# Mutations at the interface of a minibinder with translation initiation factor IF-1

The binder covers a surface of translation initiation factor IF-1 made of β-strands, their connecting loops and an adjoining short helix. Aromatic and aliphatic side chains lie there among basic residues and exposed backbone. The binder, a 79-residue miniprotein, meets this surface with its helices 1 and 3. All structures and effects on binding described here are computed, not measured.

Target sequence: MKGNRKRKRKDITRENTRQESLESTKDSAIRVPGIALESLPGNLFTVELTENGHKVVAYLAGKMMKHKIWVLPGDQVTVELSPYDLSRGRIIWRKPEK

Starting binder sequence: GYVEAFELFDEMFDAPAEAARTLDAREARRVFERNTRRIRGMGLSGREAREVELVIASNREVLLITEAGVREKRRRAAQ

A model of the two together, with the target as the first chain:
């Protein structure tokens, strides 16, 4: 009767769902933290990446808009970069206000 | 509507990432063309129509760069 049985098939099965597969497919995605600097027309933003200070242009992900999550200048965000054009991306997360 | 256009932009953004993994950009182009037609067919007007055209142009630039990158990687893999 080992504790190993506790993390069993049930936990593995749930993490082997379609969602986990999609997340694994995006493991190669480049996701970087940044600060939204300027709002541009079209829900585009200039974002300063905190790791290197570079500025990229990113659009607000439709998934965030669907859930009514908006971004304003000054917000901390995560940007998913385009794999062939690292100067462009999609904002996929905003730090909750507190 | 306008929010739905941004859901279609999500698909247009995801397709180039897939092209990078499969070294095949044809699906990314097909998604771009299909979703652009859908967005333009939504009946958006005024500011919203102008704004989605800006994002369409941005996604087109990413598509073109992706197609070029895939061609180059395929060429190098054939050495």
């Amino acid at each position: 009767m080992k504790g190993n049985r506790k993390r069993k098939r049930k936990d593995i099965t749930r993490e082997n769902t379609r969602q986990e597969s999609l997340e694994s497919t995006k493991d190669s995605a480049i996701r970087v933290p940044g600060i939204a600097l300027e709002s541009l027309p079209g829900n585009l933003f200039t974002v300063e990446l905190t790791e290197n200070g570079h500025k990229v242009v990113a659009y607000l992900a439709g998934k965030m808009m669907k859930h009514k999550i908006w971004v304003l200048p000054g917000d901390q965000v995560t940007v998913e970069l385009s794999p062939y054009d690292l100067s462009r991306g999609r904002i996929i997360w905003r730090k909750p206000e507190k | 509507g306008y929010v739905e256009a941004f859901e279609l932009f999500d698909e247009m953004f995801d397709a180039p990432a897939e092209a990078a993994r499969t070294l095949d950009a044809r699906e990314a182009r097909r998604v771009f063309e299909r979703n652009t037609r859908r967005i333009r067919g939504m009946g958006l007007s005024g500011r919203e129509a102008r704004e989605v055209e800006l994002v369409i142009a941005s996604n087109r630039e990413v598509l073109l760069i992706t197609e070029a990158g895939v061609r180059e990687k395929r060429r190098r893999a054939a050495q």

Binder helix 1 crosses target strand residues Y59 and R90 and reaches the target helix bearing G62, K63, M65 and K66. Binder helix 3 runs from target P41 and G42, past R88, to the loop containing Y84. Each design is made from, and compared with, the current lead, which is initially the starting binder.

## F13W

Binder F13, in helix 1, rests against target Y59, E80, S82, G89 and R90. With tryptophan in its place, predicted binding is weaker. W13 keeps these neighbors, reaches target L81 and hydrogen-bonds to E80, so the contacts do not explain the loss. The larger ring may fit less comfortably.

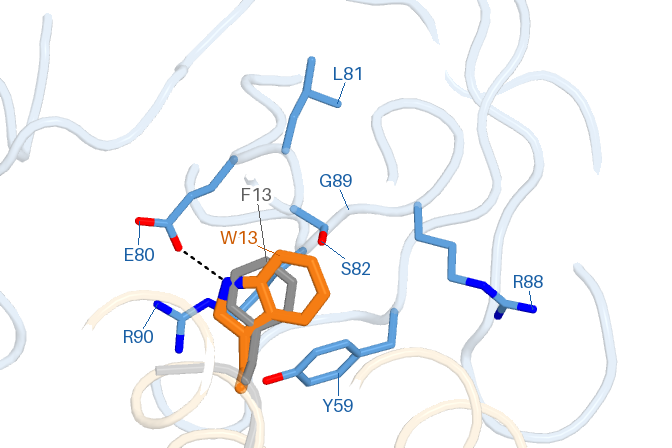
F13W, with the old side chain in gray, the new one in orange and target residues including Y59, E80, L81 and R90 in blue. Throughout, dashed lines are the polar contacts of just the one model drawn; some don't hold up in repeat predictions, and the text doesn't count them.

## F6T

Threonine replaces binder F6, a helix 1 residue that touches target G42, N43, Y59 and M65. The mutation is predicted to be strongly deleterious. T6 retains only M65, while binder V3 loses target M65 and binder D10 loses target A61. A short, β-branched side chain probably cannot span the space that the ring fills.

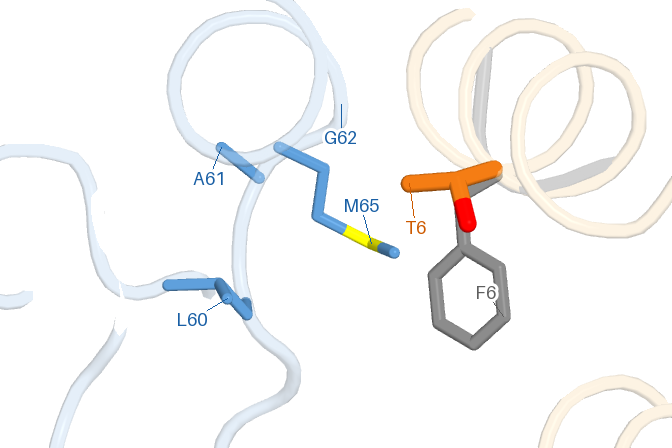
F6T near target L60, A61, G62 and M65, with the previous binder superimposed on the new pose.

## F6Q

The same binder phenylalanine, lying between the target's G42–N43 loop, Y59 and M65, becomes glutamine. Predicted binding is greatly reduced. The binder cannot be placed reliably on the target, leaving the new contacts unknown. A flexible, polar amide is presumably a poor substitute for a flat hydrophobic ring.

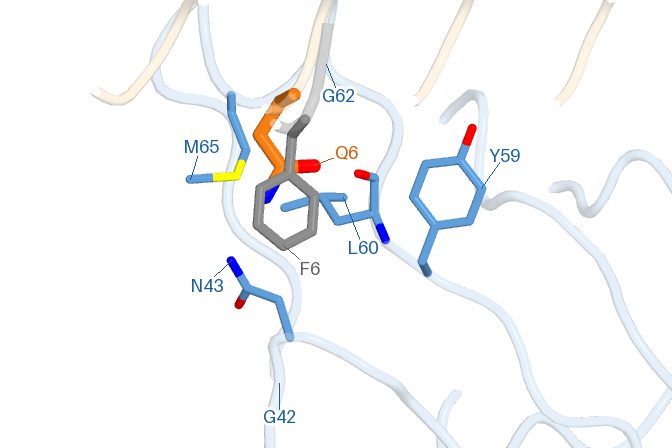
F6Q and the surrounding target residues, including G42, N43, Y59 and M65.

## D14W

Binder D14, in helix 1, forms a salt bridge with target R90 but also lies near the negative charge of target E80. Changing it to tryptophan makes predicted binding much weaker, and no dependable model of the complex emerges. Any relief from repulsion is probably outweighed by the lost charge pair, the added bulk or both.

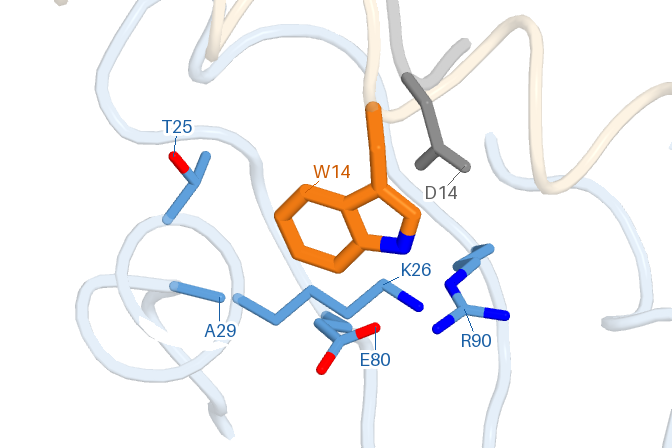
D14W beside target T25, K26, A29, E80 and R90.

## V70M

This design puts methionine at binder V70, which leans on target Y84 from helix 3. Predicted binding is reduced. M70 still touches Y84, but binder A20 loses contact with target P83. The longer side chain may shift how this target loop sits against the binder helices.

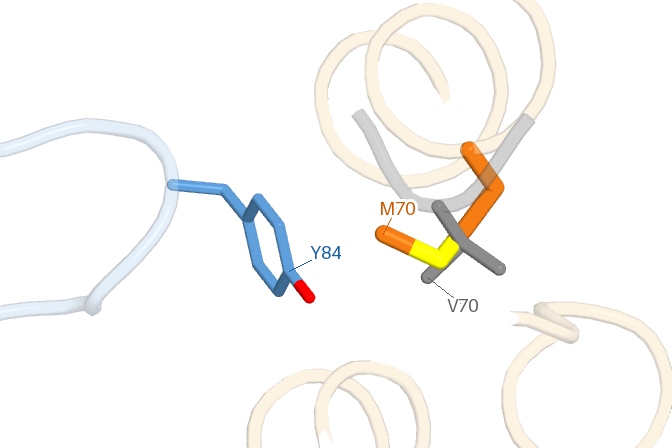
V70M next to target Y84.

## R21K

Binder R21, in helix 1, only grazes target T25 and S28. Its replacement by lysine is predicted to be neutral, and the starting binder remains the current lead. K21 settles against target S28, but exchanging one long, positive side chain for another at the rim seems to matter little.

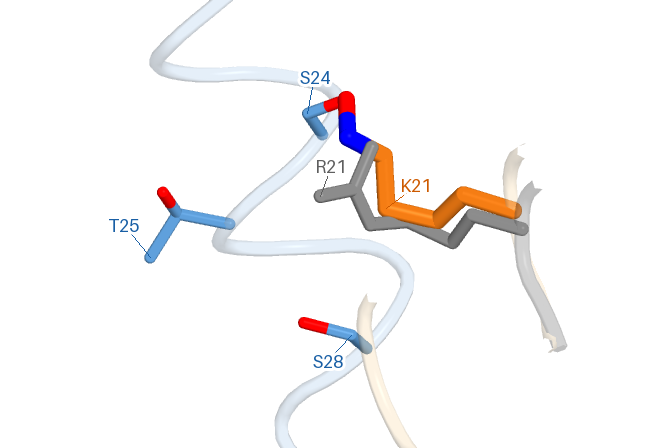
R21K with target S24, T25 and S28.

## D10N

Binder D10, in helix 1, forms a salt bridge with target R90, touches A61 and hydrogen-bonds to Y59 and the backbone of G62 and K63. With asparagine here, predicted binding is much weaker. The modelled complex is too uncertain to assign contacts. Because asparagine is nearly the same size, the result suggests a need for the carboxylate, which can both pair with arginine and accept hydrogen bonds from backbone amides at the start of a helix.

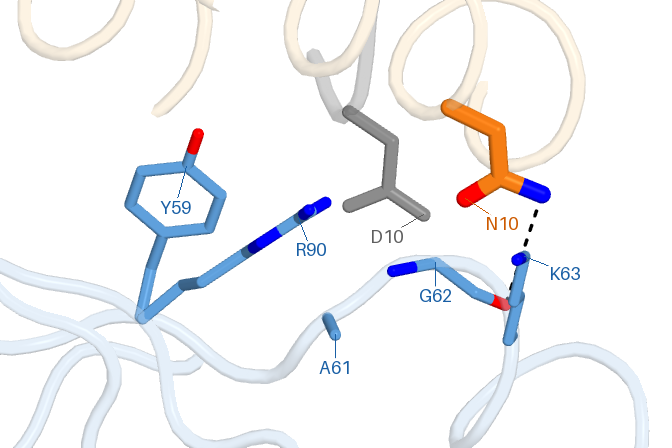
D10N among target Y59, A61, G62, K63 and R90.

## F9W

Tryptophan replaces binder F9, which lies against target Y59 and hydrogen-bonds to it through the helix 1 backbone. The change is predicted to be highly deleterious. No trustworthy binding arrangement is found, so the cause is uncertain. The bulkier ring may crowd Y59, which binder F6 and D10 also engage.

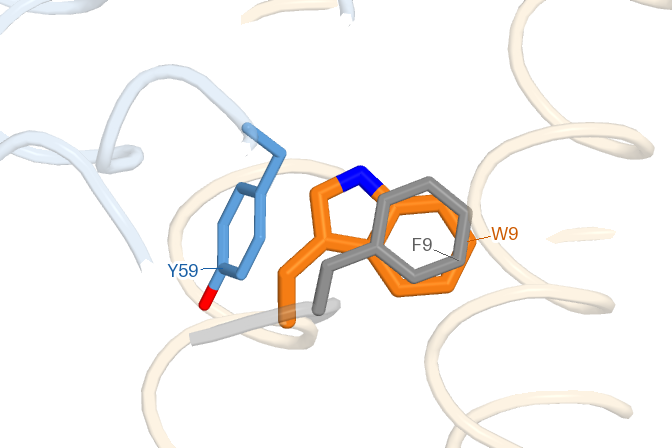
F9W alongside target Y59.

## P16F

Binder P16, within helix 1, makes only glancing contact with target P83. With phenylalanine at this position, predicted binding is stronger, and P16F becomes the current lead.

F16 has no persistent contact with the target, so the benefit is probably indirect. Proline lacks the amide hydrogen needed for regular helical bonding, and replacing it may stabilize or reposition helix 1. Consistent with a small shift, binder D14 no longer sits close to the like-charged target E80, and binder F13 loses contact with target Y59.

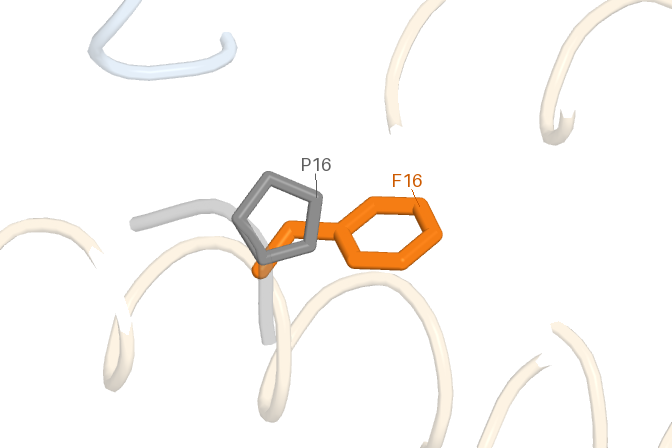
P16F, with no target residue near enough to be drawn.

## F6V

In the current lead, binder F6 still contacts target G42, N43, Y59 and M65. Valine here greatly reduces predicted binding. V6 touches target Y59, G62 and M65 but misses the G42–N43 loop. Hydrogen bonds from binder Y2 to target N43 and from the binder D10 backbone to target Y59 disappear, as does the contact of binder V3 with target M65. Taken with F6T and F6Q, this suggests that the site needs the ring's size and shape as well as its hydrophobicity.

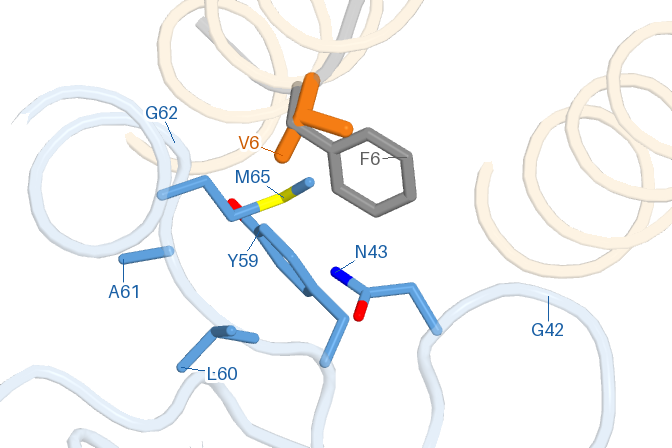
F6V with nearby target residues, including G42, N43, Y59, G62 and M65.

## F13Y

This mutation adds a hydroxyl to binder F13, which now touches target E80, S82, G89 and R90. Predicted binding is essentially unchanged, so phenylalanine stays. Y13 hydrogen-bonds to the target G89 backbone and trades contact with E80 for Y59. Elsewhere, the binder D10 backbone bonds to target R90, and binder V55 and V62 reach target Y59 and S82, respectively. As with tryptophan, extra contacts bring no gain, perhaps because burying a polar group has its own cost.

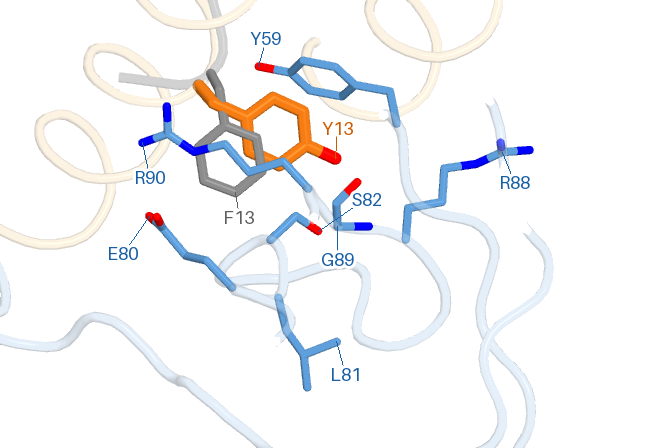
F13Y amid target residues including Y59, S82, G89 and R90.

## E51I

Binder E51, in helix 3, lies against target P41 and G42. Isoleucine in its place is predicted to be strongly deleterious. I51 touches only G42, and the hydrogen bonds of binder Y2 to target N43 and of binder D10 to target Y59 are lost. A branched, nonpolar group beside exposed loop backbone may disturb the seating of the binder as far away as helix 1.

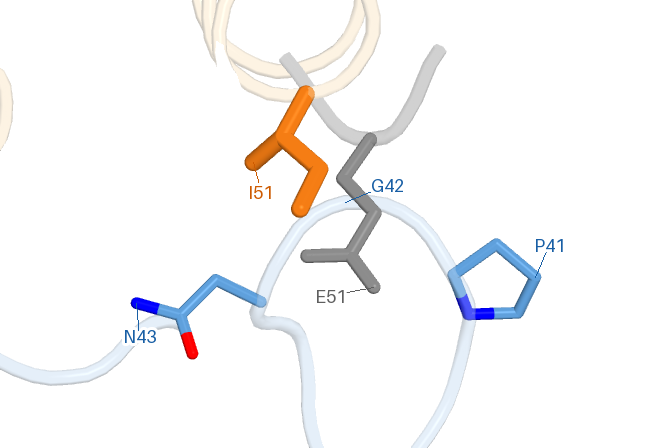
E51I near target P41, G42 and N43.

## E51D

Aspartate shortens binder E51, the neighbor of target P41 and G42, while keeping its charge. Predicted binding is improved, making P16F+E51D the current lead. D51 gives up P41 but stays against G42 and gains a hydrogen bond to its backbone. The shorter, less flexible side chain probably holds the carboxylate at a suitable distance from the loop.

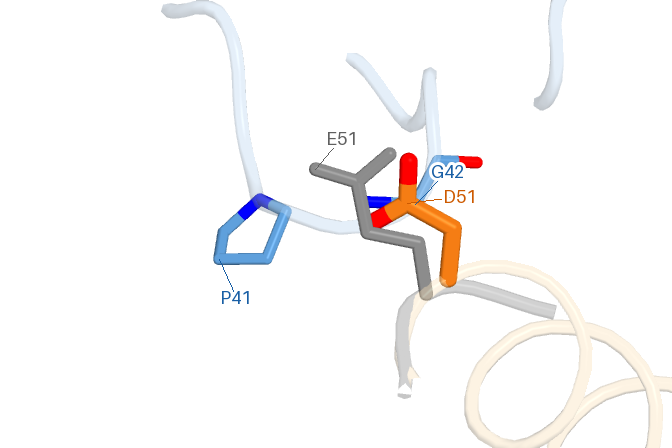
E51D beside target P41 and G42.

## D51Q

Binder D51, with its hydrogen bond to the target G42 backbone, becomes glutamine. Predicted binding is weaker, and aspartate is retained. Q51 touches G42 without bonding to it, and binder V55 loses target L44, although binder S58 gains a hydrogen bond to target R88. Glutamine and glutamate have similar reach and both lack the G42 bond, which suggests that this site prefers a short hydrogen-bond acceptor.

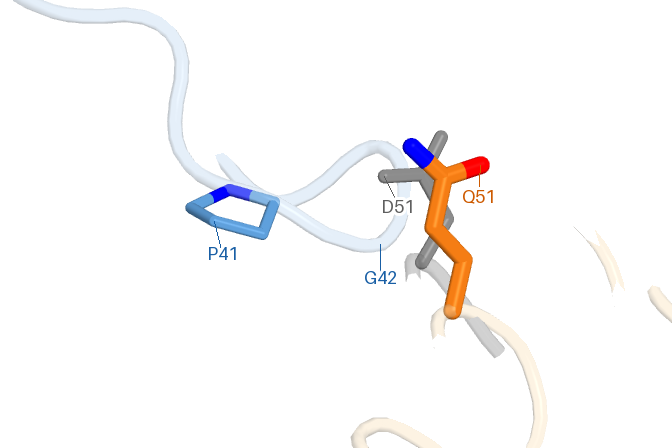
D51Q with target P41 and G42.

## A20L

Leucine replaces binder A20, a helix 1 residue that sits against target P83 and Y84. Predicted binding is sharply reduced. L20 touches Y84 and bonds to it through its own backbone, but loses P83. A hydrogen bond from binder S58 to target R88 also appears. The likely difficulty is space, with alanine allowing a close approach to the loop that leucine obstructs.

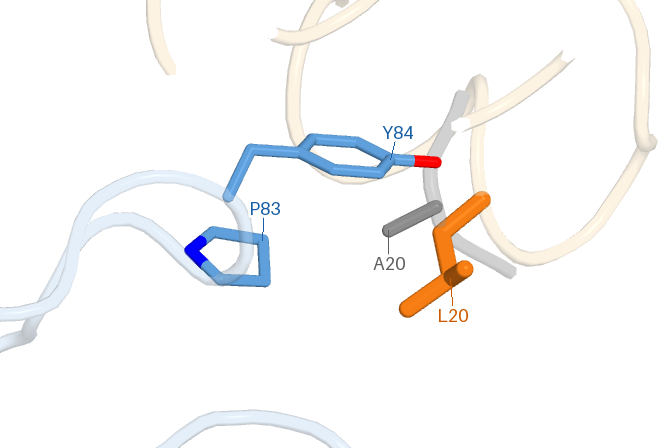
A20L next to target P83 and Y84.

## E7M

Binder E7, in helix 1, contacts target G62 and forms a salt bridge with target K66. Methionine here is predicted to be neutral and is not carried forward. M7 lies against both G62 and K66, and binder S58 again bonds to target R88. The salt bridge may be exposed enough to water that these contacts can make up for its loss.

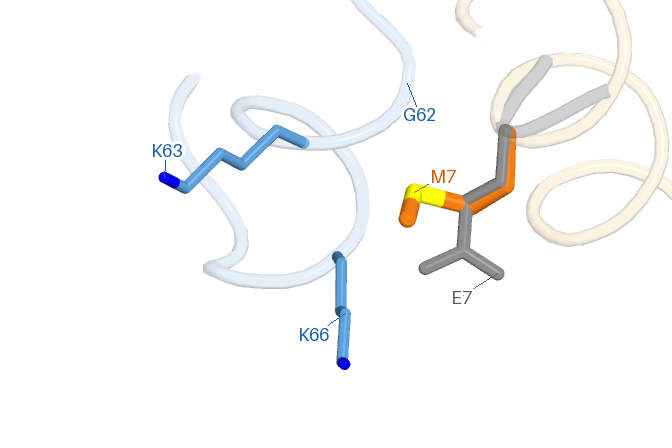
E7M alongside target G62, K63 and K66.

## I65T

This design places threonine at binder I65, which meets target Y84 and D85 from helix 3. Predicted binding stays about the same, and the current lead is kept. T65 retains D85 but loses Y84, while binder S58 gains its bond to target R88. The contact with Y84 from this position appears either minor or easily compensated.

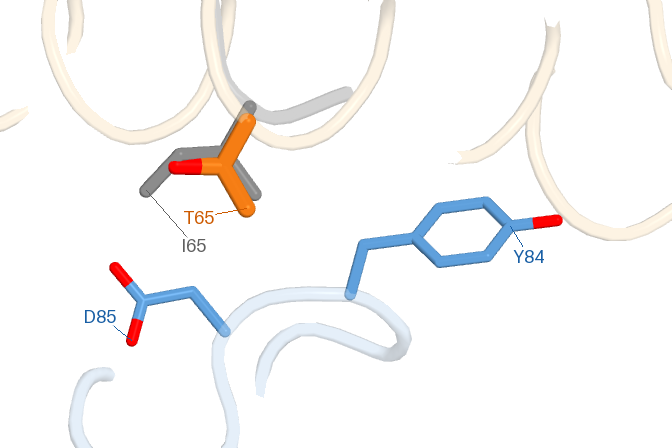
I65T near target Y84 and D85.

## D10G

Glycine removes the side chain of binder D10, which links target Y59, A61, R90 and the G62–K63 backbone. Predicted binding is much weaker. G10 merely brushes Y59 and R90, with no hydrogen bonds or salt bridge. Binder F13 gains target L81, and binder V55 exchanges target G42 for Y59. Together with D10N, this points to the carboxylate as central to the interface, although glycine may also loosen the helix.

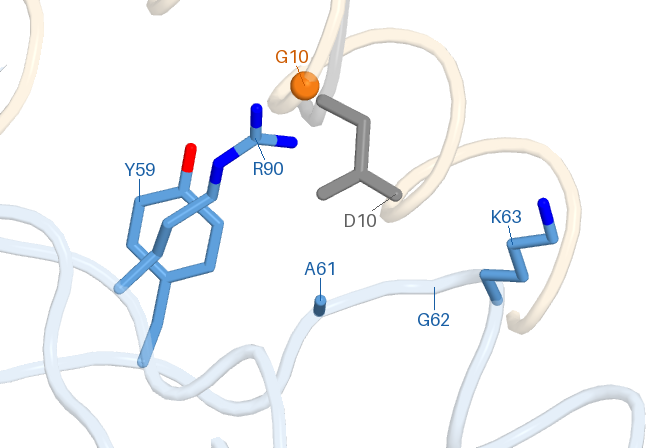
D10G with target Y59, A61, G62, K63 and R90.

## S58F

Binder S58, in helix 3, has only marginal contact with target R88 in the current lead. Its mutation to phenylalanine is predicted to be beneficial and is carried forward.

F58 lies against target L44, V57, Y59 and R88, and binder V55 also reaches Y59. The ring probably fills a largely hydrophobic patch on the strands that serine leaves uncovered. That gain appears to outweigh the contacts lost by binder F13, A17 and E61 with target S82, P83 and R88, respectively.

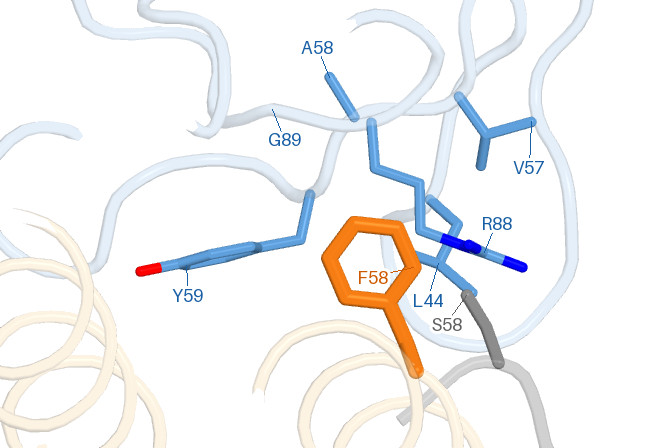
S58F among target residues including L44, V57, Y59 and R88.

## P16F+E51D+S58F

The best design overall is P16F+E51D+S58F. Its predicted binding is much stronger than that of the starting binder, and its interface is modelled with confidence.

Final binder sequence: GYVEAFELFDEMFDAFAEAARTLDAREARRVFERNTRRIRGMGLSGREARDVELVIAFNREVLLITEAGVREKRRRAAQ

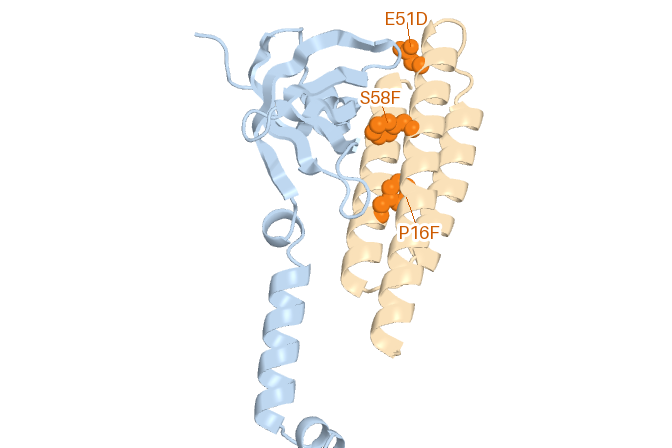
The whole final complex, with the target in pale blue, the binder in pale orange and the side chains of P16F+E51D+S58F as orange spheres.

## What the predictions favor on IF-1

The predictions favor a binder that surrounds target Y59 with aromatic side chains and anchors itself to nearby backbone with short acidic ones. Phenylalanine suits binder positions 6, 9 and 58, all of which touch Y59, and either phenylalanine or tyrosine suits position 13. Aspartate is preferred at binder position 10, facing target R90 and the G62–K63 backbone, and at position 51, facing the target G42 backbone. Binder D14, paired with target R90, also appears worth keeping, although it is compared only with tryptophan.

Near the target's P83–Y84 loop, the models favor the compact binder residues A20 and V70. Phenylalanine is preferred to proline at binder position 16, probably for its effect on the helix. Binder positions 7, 21 and 65 each tolerate the replacement examined.

The binder changes to avoid, by these predictions, are a smaller or polar residue at position 6, loss of the carboxylate at 10, tryptophan at 9, 13 or 14, longer side chains at 20 or 70, and a longer or nonpolar one at 51. An extra hydrogen bond does not by itself ensure stronger predicted binding, which seems also to require a side chain that fits the available space.